Mutating an antibody Fv against a bacterial DUF1488 domain-containing protein

Target, a bacterial DUF1488 domain-containing protein: MIEFPNHSRSYDQTRRAVRFWGYDSAIEASFFVTEGALKRLQSDAYLDEPGLLHAFDANRDRICAAAARVYVRGSRGSYDLVAANF

Starting Fv, with VH and VL each numbered sequentially: VH: EVTLKESGPALVKPTQTLTLTCTFSGFGSIVAEQEVGWIRQPPGKALEWLANIFASDYKQYNPSLKNRLTISKDTSKNQVVLTMTNMDPVDTATYYCARDDLGYFDVWGQGTMVTVSS VL: DIQMTQSPSSLSASVGDRVTITCLASEDILGWLAWYQQKPGKAPKLLIYAASKLESGVPSRFSGSGSGTDYTLTISSLQPEDFATYYCQQGWGNPLTFGGGTKVEIK

Here is the predicted structure of the unmutated complex.
Amino acid sequence: MIEFPNHSRSYDQTRRAVRFWGYDSAIEASFFVTEGALKRLQSDAYLDEPGLLHAFDANRDRICAAAARVYVRGSRGSYDLVAANF
Amino acid sequence: EVTLKESGPALVKPTQTLTLTCTFSGFGSIVAEQEVGWIRQPPGKALEWLANIFASDYKQYNPSLKNRLTISKDTSKNQVVLTMTNMDPVDTATYYCARDDLGYFDVWGQGTMVTVSS
Amino acid sequence: DIQMTQSPSSLSASVGDRVTITCLASEDILGWLAWYQQKPGKAPKLLIYAASKLESGVPSRFSGSGSGTDYTLTISSLQPEDFATYYCQQGWGNPLTFGGGTKVEIK
């Protein structure tokens, strides 16, 4: 079962997304939640780095739940969460 | 090709703290992007996993040793550092660092022997 | 903790022999098993990951099989360089755990 004990996150300017990590025993998986997804979750979000990180932090539980639904052990090391996932 | 090399003291007295470093070298070997584990092996005995540090800097420890272990990255030196407190003669072992790839260790250092005695 | 029991603990064999080594997990590890080879004074070397997948550069005489709790490493025709100790390791649970090892010796 994938878990999200690491509350760290970072803004990826190239992807225009917030990166965070899940852990499935000894496996670390990367997740990228796009600015489109963050805007859907928080319609008043500023689309700069501080604004997107704030939108992520305010909606972390829903974002982690969406990440858990798309995660498949052994499938891949990274996943994109787009607006359609919410 | 990525290579790893352990370094640290060969002899430690009981109760002292052991500090080991794992140095990455080779093209494209940036420790900040690597997942690294530490494994030890007492003379003539089986391997025991100690700790992992992930690319995100998140850390996992063997629960039986959790209170004695600290793992960290020193990106300025391209190193991973393991400290183990309150060393005891039973901790005498060869200590390895290894690259973790989804729970499998695909690249290993040569190992460093640490003897704990008075 | 998931305990990994290897058998036999040692064996003697001749060049050309077919060798099998077994690894029993105390609970289902869903195929998350690696095999390592270790020669005296050297670090372990990964041979097999995901129970049956051959690591790059490893000779095809090595193969892995199994599922659930029961896993096997097979060397189809033992070569002089294959005399070593072999370890299994599960990657499913936390902590990661290794088997006790199987020493393969020349007969």

Every structure and every effect on binding described here is computed, not measured.

1. VH L102Q likely disfavors complex formation. In the starting design, this CDR-H3 leucine rests against target Ile27, a natural pairing of two aliphatic side chains. The glutamine variant cannot be placed reliably on the target, so the cost of making that contact polar can only be inferred. The starting design remains the current lead.

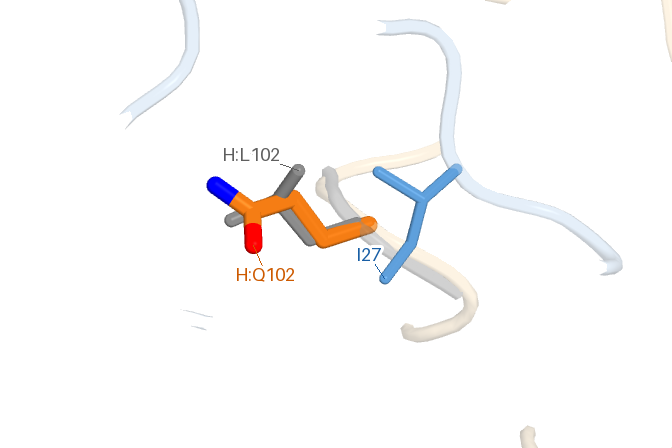
VH L102Q overlaid on the earlier pose near target Ile27, with the old side chain gray, the new one orange and the target blue. These views use one predicted model apiece and draw its polar contacts as dashes; the text goes by what most predictions agree on, which may be fewer bonds.

2. In our computational screen, VH F54M/Y58V with VL W92Y is predicted to weaken binding. In CDR-H2, VH Phe54 covers target Tyr23, Ala26 and Glu28, and VH Tyr58 covers target Pro5, Asn6 and Tyr23. In CDR-L3, VL Trp92 lies against target Arg73. No dependable pose emerges. Shrinking three aromatic residues plausibly sacrifices buried surface, though no single mutation can be blamed.

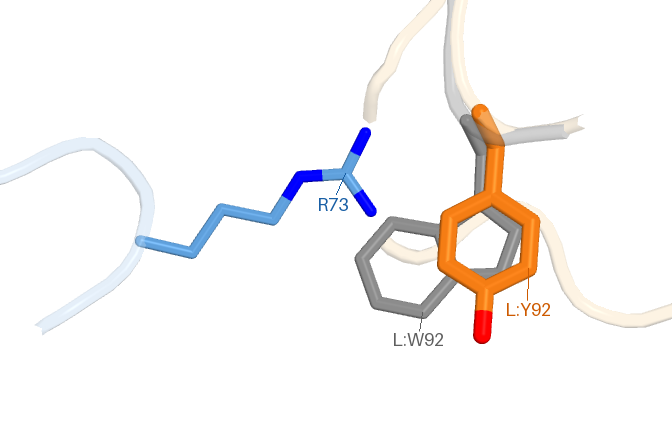
VL W92Y overlaid on the earlier pose beside target Arg73.

3. Relative to the current lead, VH S56R/Y58Q with VL L96V makes the modelled interaction weaker. VH Ser56 in CDR-H2 fits against target Trp21 and hydrogen-bonds to target Asn6, Tyr23 and Glu28. Arginine could complement that glutamate in charge, but may be too long for the site. The other mutations remove the ring of VH Tyr58 and shorten VL Leu96, which meets target Ala26. The new geometry is uncertain.

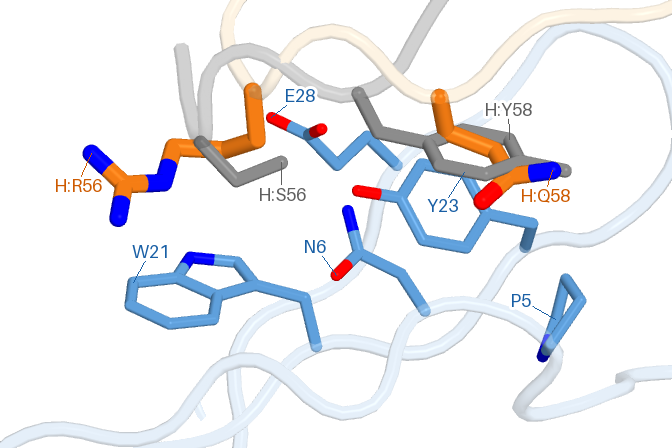
VH S56R/Y58Q with target Pro5, Asn6, Trp21, Tyr23 and Glu28.

4. VL G91P is expected to disfavor complex formation. This CDR-L3 glycine hydrogen-bonds to target Arg73 through its backbone. Proline restricts the backbone and has no amide hydrogen, so it may disturb that arrangement, but the variant's model is too uncertain to show how.

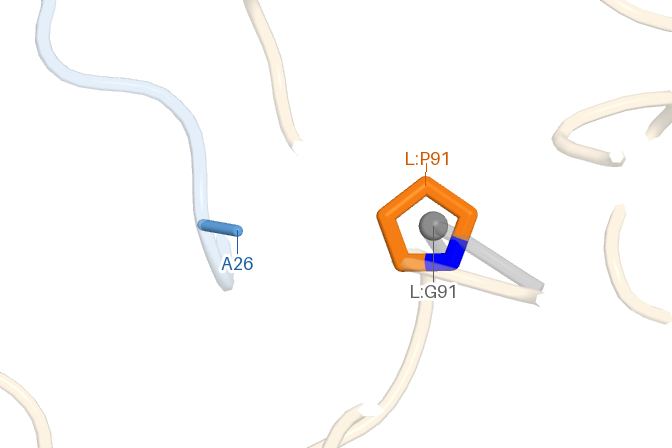
VL G91P overlaid on the earlier pose near target Ala26.

5. The screen predicts that VL G93I weakens binding. The glycine, also in CDR-L3, only grazes target Ser25, and the isoleucine variant has no trustworthy pose. A branched side chain might crowd the target or reshape the loop beside VL Trp92. A light contact does not always mean there is room to grow.

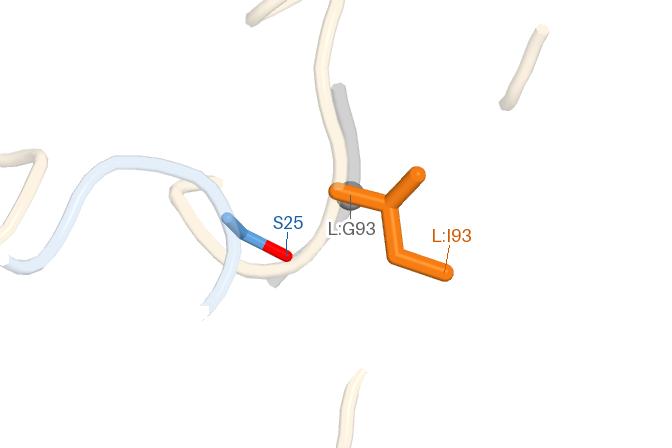
VL G93I overlaid on the earlier pose near target Ser25.

6. Compared with the current lead, VH E35G/S56R/L102Y with VL G93A gives a weaker computed interaction. VH Glu35 in CDR-H1 sits near target Glu28, so removing it could ease repulsion. However, the variant also gives up the hydroxyl of VH Ser56 and adds bulk beside target Ile27 and Ser25. With four mutations and no reliable structure, these effects cannot be separated.

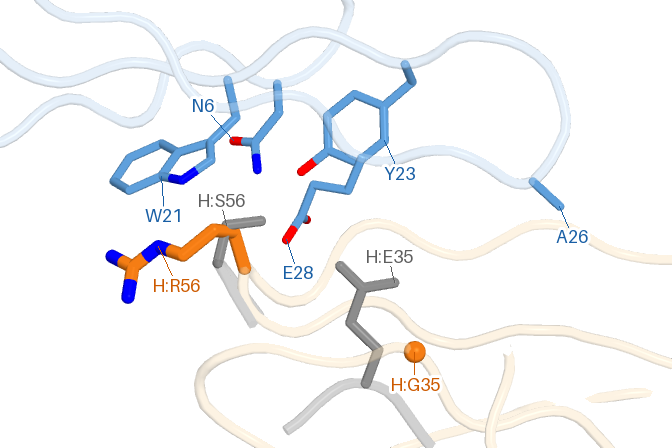
VH E35G/S56R with target Asn6, Trp21, Tyr23, Ala26 and Glu28.

7. VH E33D/F54Y/A55S/G103L likely works against complex formation. VH Glu33 has no lasting contact with the target, while VH Ala55 and Gly103 just brush target Glu28 and Ala26, respectively. The hydroxyl added to the packed VH Phe54 ring, or the new leucine in CDR-H3, may fit poorly, but the pose is unresolved.

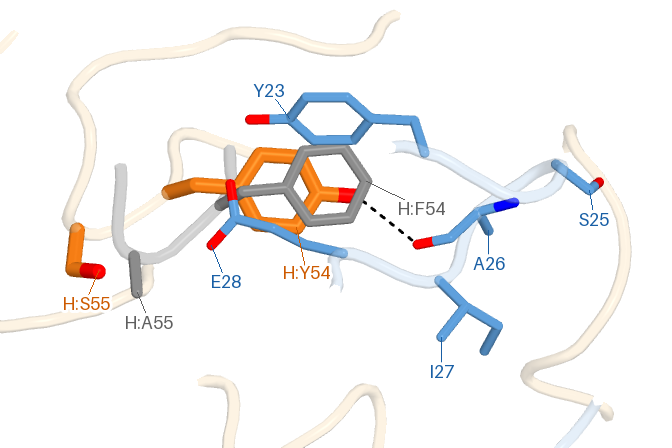
VH F54Y/A55S with target Tyr23 and Ser25 through Glu28.

8. In the screen, VH S56I is predicted to weaken binding. This trial isolates the serine. Isoleucine is larger and has no side-chain group to bond with target Asn6, Tyr23 or Glu28. Although the variant cannot be positioned with confidence, the result suggests that the site prefers a small hydroxyl-bearing residue. The starting design is still the current lead.

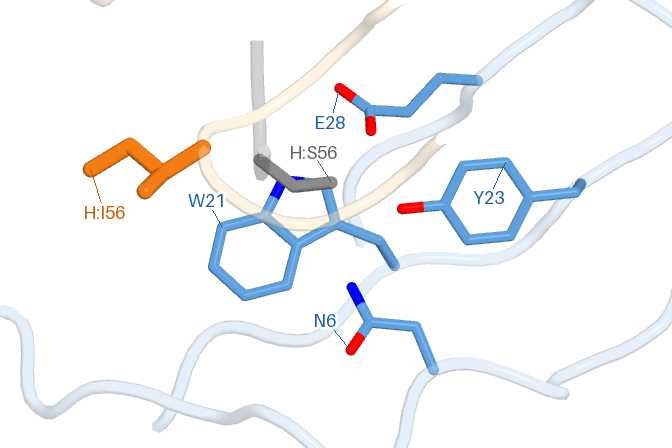
VH S56I overlaid on the earlier pose among target Asn6, Trp21, Tyr23 and Glu28.

9. Relative to the current lead, VH A55E/K59Q/G103N with VL G91P makes the predicted interaction stronger. Two marginal contacts become specific ones: VH Glu55 forms a salt bridge with target Arg19, and VH Asn103 hydrogen-bonds to the backbone of target Ala26. VH Gln59, like the lysine before it, has no steady partner. VL Pro91 loses the bond to target Arg73, but VL Trp92 gains a backbone-to-backbone bond with target Ala26. The proline is unfavorable alone in trial 4, so its companions may outweigh its cost or change its effect. All four mutations are carried forward.

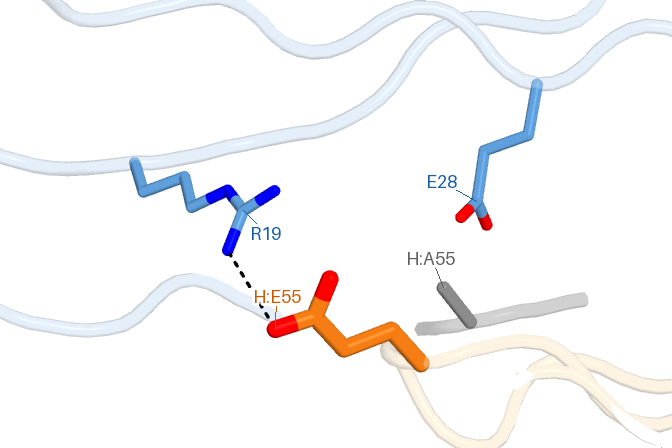
VH A55E with target Arg19 and Glu28.

10. VH D100A/L102Q with VL L30N likely favors complex formation. In the current lead, VH Leu102 lies against target Arg76. Glutamine instead meets target Ile27 and hydrogen-bonds to the backbone of target Ser75, combining packing with a polar bond. VH position 100 has no steady contact before or after, and VL Asn30 retains little of leucine's contact with target Arg73. The contrast with trial 1 may reflect the altered background or the accompanying mutations. This variant becomes the current lead.

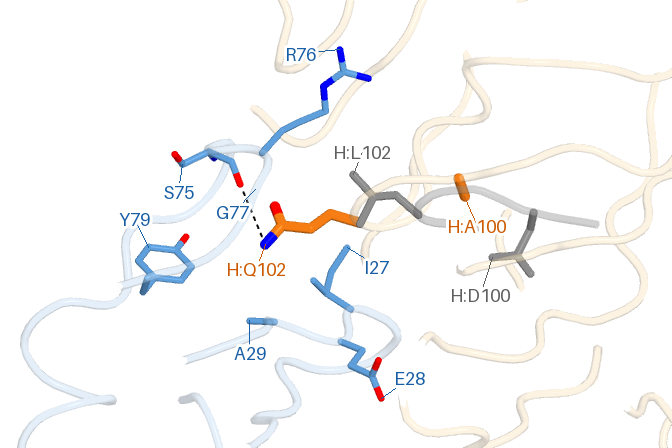
VH D100A/L102Q with target Ile27, Ser75, Arg76, Tyr79 and their neighbors.

11. Our screen predicts that VL W32E/P91Y/N94I greatly weakens binding. VL Trp32 in CDR-L1 spans target Ile27, Arg73 and Gly74, whereas glutamate only skims target Gly74 and Arg76 and forms no salt bridge. VL Tyr91 adds little contact, and VL Ile94 gains contacts with target Ser25 and Ala26. Replacing nonpolar packing with an unpaired charge is a plausible cause, though it is not tested alone.

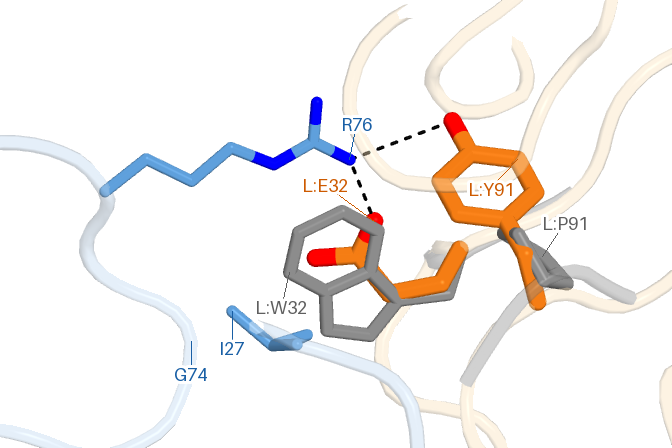
VL W32E/P91Y with target Ile27, Gly74 and Arg76, the old binder overlaid on the new pose.

12. Against the current lead, VH S56N/N103Y with VL N94F makes the computed interaction much weaker. Two small hydrogen-bonding residues are replaced together: VH Ser56, bonded to target Tyr23 and Glu28, and VH Asn103, bonded to target Ala26. VL Phe94 adds a ring where there was little contact. No credible pose results, so crowding and broken bonds remain conjectures.

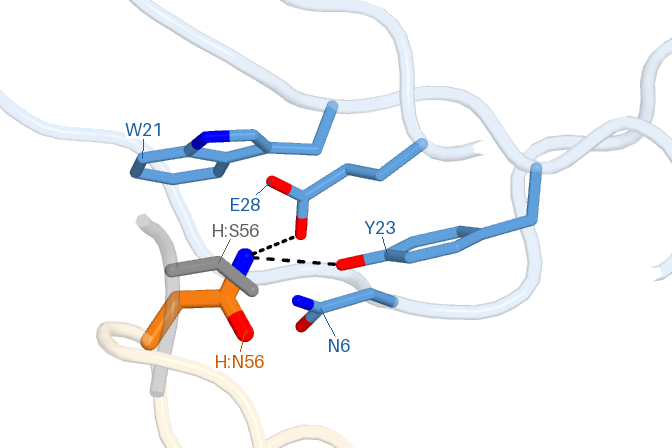
VH S56N with target Asn6, Trp21, Tyr23 and Glu28.

13. VH E55A/N103Y with VL N30D is expected to strongly disfavor complex formation. Alanine cannot keep the salt bridge from VH Glu55 to target Arg19, or its hydrogen bonds to target Trp21 and Ser30. VL Asp30 offers a charge near target Arg73, but the model is too uncertain to show a pairing. VH N103Y is shared with trial 12, which makes it suspect without isolating it.

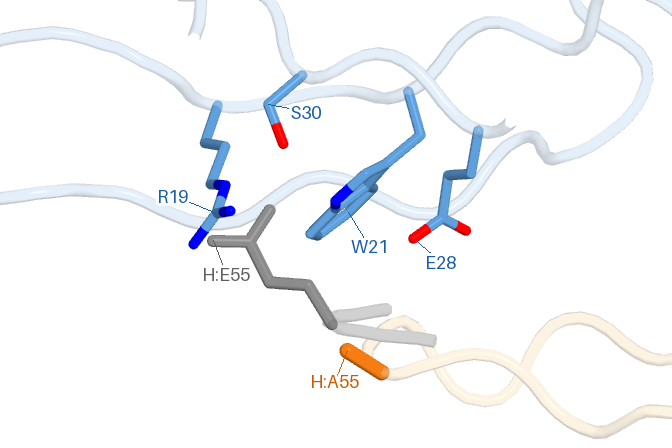
VH E55A with target Arg19, Trp21, Glu28 and Ser30.

14. In the screen, VH S56I with VL A50S/W92R/G93W is predicted to weaken binding. VL Ser50 hydrogen-bonds to target Arg73, and VL Trp93 leans on target Ser25. VL Arg92 forms a salt bridge with target Asp24 but gives up tryptophan's packing against target Ser25 and Arg73. VH Ile56 keeps none of the serine's contacts, consistent with trial 8. The new interactions apparently do not repay those losses.

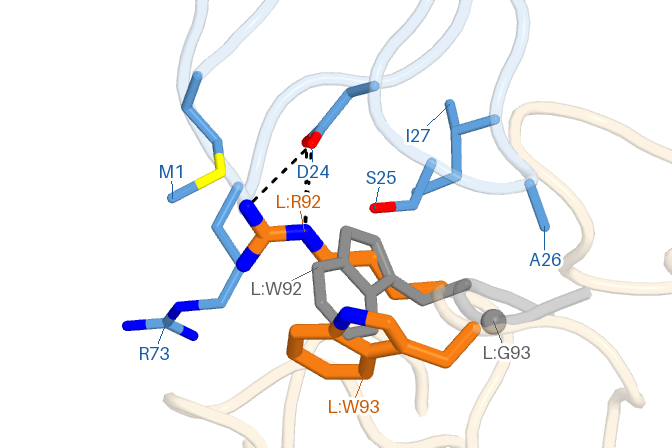
VL W92R/G93W with target Met1, Asp24 through Ile27, and Arg73.

15. Relative to the current lead, VL W32V makes the predicted interaction much stronger. Valine keeps the contact with target Arg73 and drops those with target Ile27 and Gly74. Elsewhere, VH Gln102 gains a hydrogen bond to target Tyr79 and VL Asn30 settles against target Arg73, while VH Phe54, Tyr58 and Asn103 each lose some packing. A compact nonpolar residue may let neighboring loops seat better while keeping packing that the glutamate of trial 11 lacks. The contacts do not fully explain so large a gain. The mutation is carried forward.

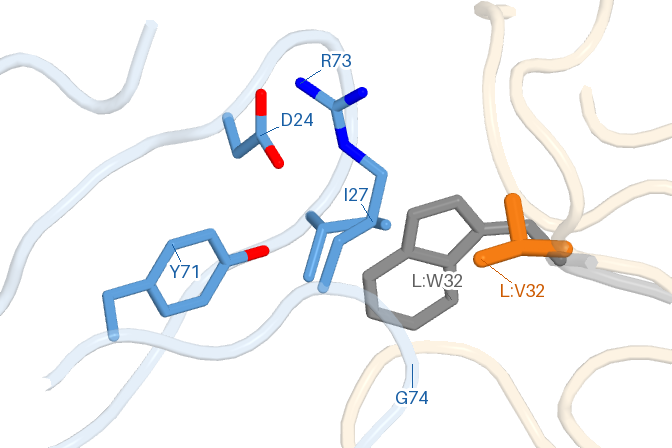
VL W32V with target Asp24, Ile27, Tyr71, Arg73 and Gly74.

16. VH Y58K likely leaves complex formation about the same. By now the tyrosine only brushes target Tyr23 and Glu28. Lysine lies against target Tyr23, while VH Glu55 loses its hydrogen bond to target Trp21, and the two changes may offset each other. The current lead keeps its tyrosine.

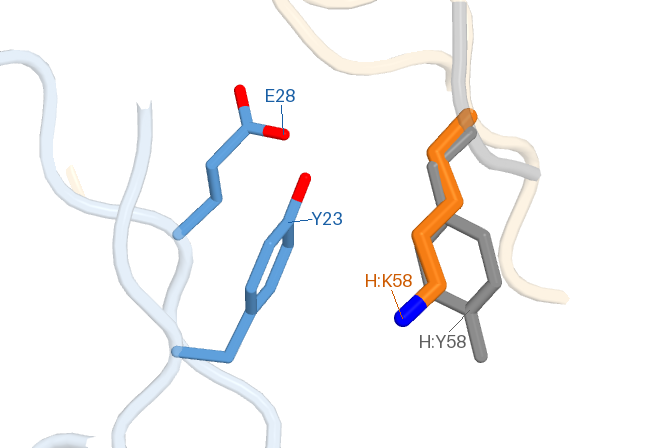
VH Y58K with target Tyr23 and Glu28.

17. The screen predicts weaker binding for VH F54I/Y58K/Y104L. VH Ile54 still meets target Glu28, but VH Leu104 hardly reaches target Arg76, against which the tyrosine packs. VH Asp101 gains a salt bridge to that arginine, while VH Gln102 loses its bond to target Tyr79 and VH Glu35 again approaches the like-charged target Glu28. Since VH Y58K is neutral alone, losing one or both of the other rings is the likelier cause.

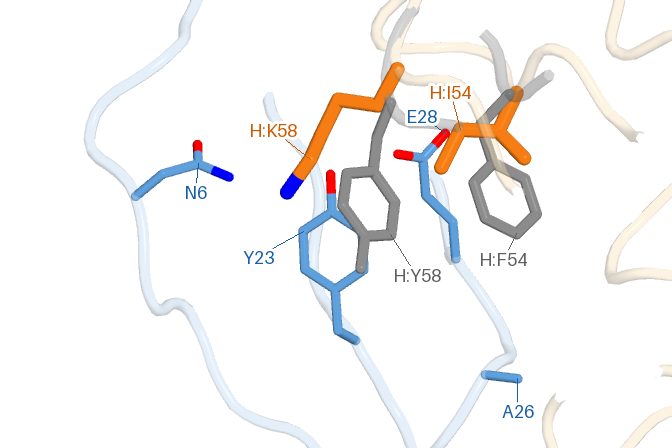
VH F54I/Y58K with target Asn6, Tyr23, Ala26 and Glu28.

18. Compared with the current lead, VH Y58M/Q60L/D101W makes the modelled interaction neither clearly stronger nor weaker. VH Trp101 spreads over target Gly74, Ser75 and Arg76 but lacks aspartate's bond to the backbone of target Gly77, and VH Tyr104 and VL Tyr49 lose their packing against target Arg76. VH Met58 picks up target Asn6 and Tyr23, while VH Leu60 draws away from target Ala26. Gains and losses appear to balance, and the mutations are not kept.

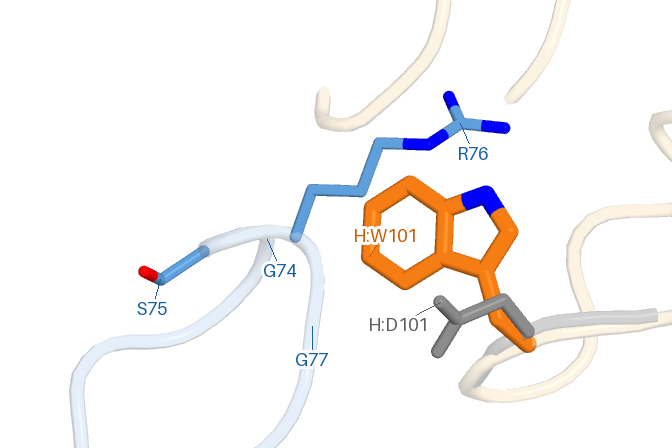
VH D101W with target Gly74 through Gly77.

The best design is that of trial 15, which carries VH A55E/K59Q/D100A/L102Q/G103N and VL L30N/W32V/G91P. Its interface is modelled with confidence, and it is predicted to bind much more strongly than the starting Fv.

Final sequence: VH: EVTLKESGPALVKPTQTLTLTCTFSGFGSIVAEQEVGWIRQPPGKALEWLANIFESDYQQYNPSLKNRLTISKDTSKNQVVLTMTNMDPVDTATYYCARADQNYFDVWGQGTMVTVSS VL: DIQMTQSPSSLSASVGDRVTITCLASEDINGVLAWYQQKPGKAPKLLIYAASKLESGVPSRFSGSGSGTDYTLTISSLQPEDFATYYCQQPWGNPLTFGGGTKVEIK

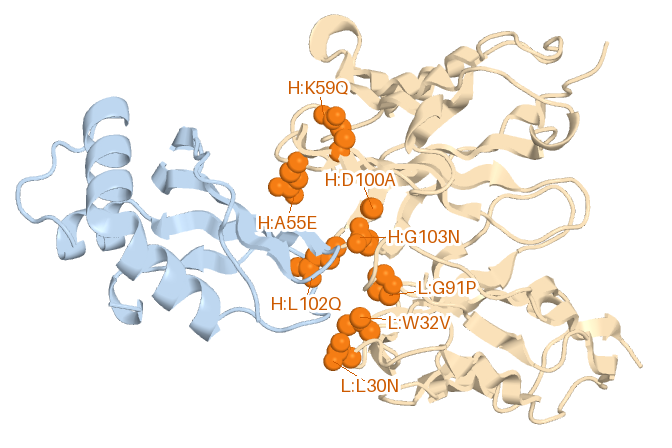
The whole final complex, with the target pale blue, the binder pale orange and side chains that differ from the start as orange spheres.

Against the target's strands, the predictions favor a closely fitted polar network from CDR-H2. A small serine at VH 56 bonds to target Tyr23 and Glu28, and every variant that replaces it fares worse. Glutamate at VH 55 bonds to target Trp21 and Ser30, although its earlier salt bridge to target Arg19 does not appear in the final model. VH Phe54 packs alongside.

At the target's loops, the predictions favor amides in CDR-H3, with VH Gln102 reaching target Ile27 and Tyr79 and VH Asn103 reaching the backbone of target Ala26. Both arrive in groups of mutations, so their individual value is unknown. Target Arg76 is held by the rings of VH Tyr104 and VL Tyr49 and by salt bridges from VH Asp106 and VL Glu55. Target Arg73 suits a compact nonpolar valine at VL 32, the only single mutation with a predicted gain, together with VL Trp92, which also grips target Asp24 through Ala26.

The predictions argue against bulk at VH 56 or VL 93. From combined mutations, and so less firmly, they also argue against a large residue at VH 103, glutamate at VL 32, and removing the rings at VH 54 and 104. VH 58 tolerates change in the final background, with no predicted benefit.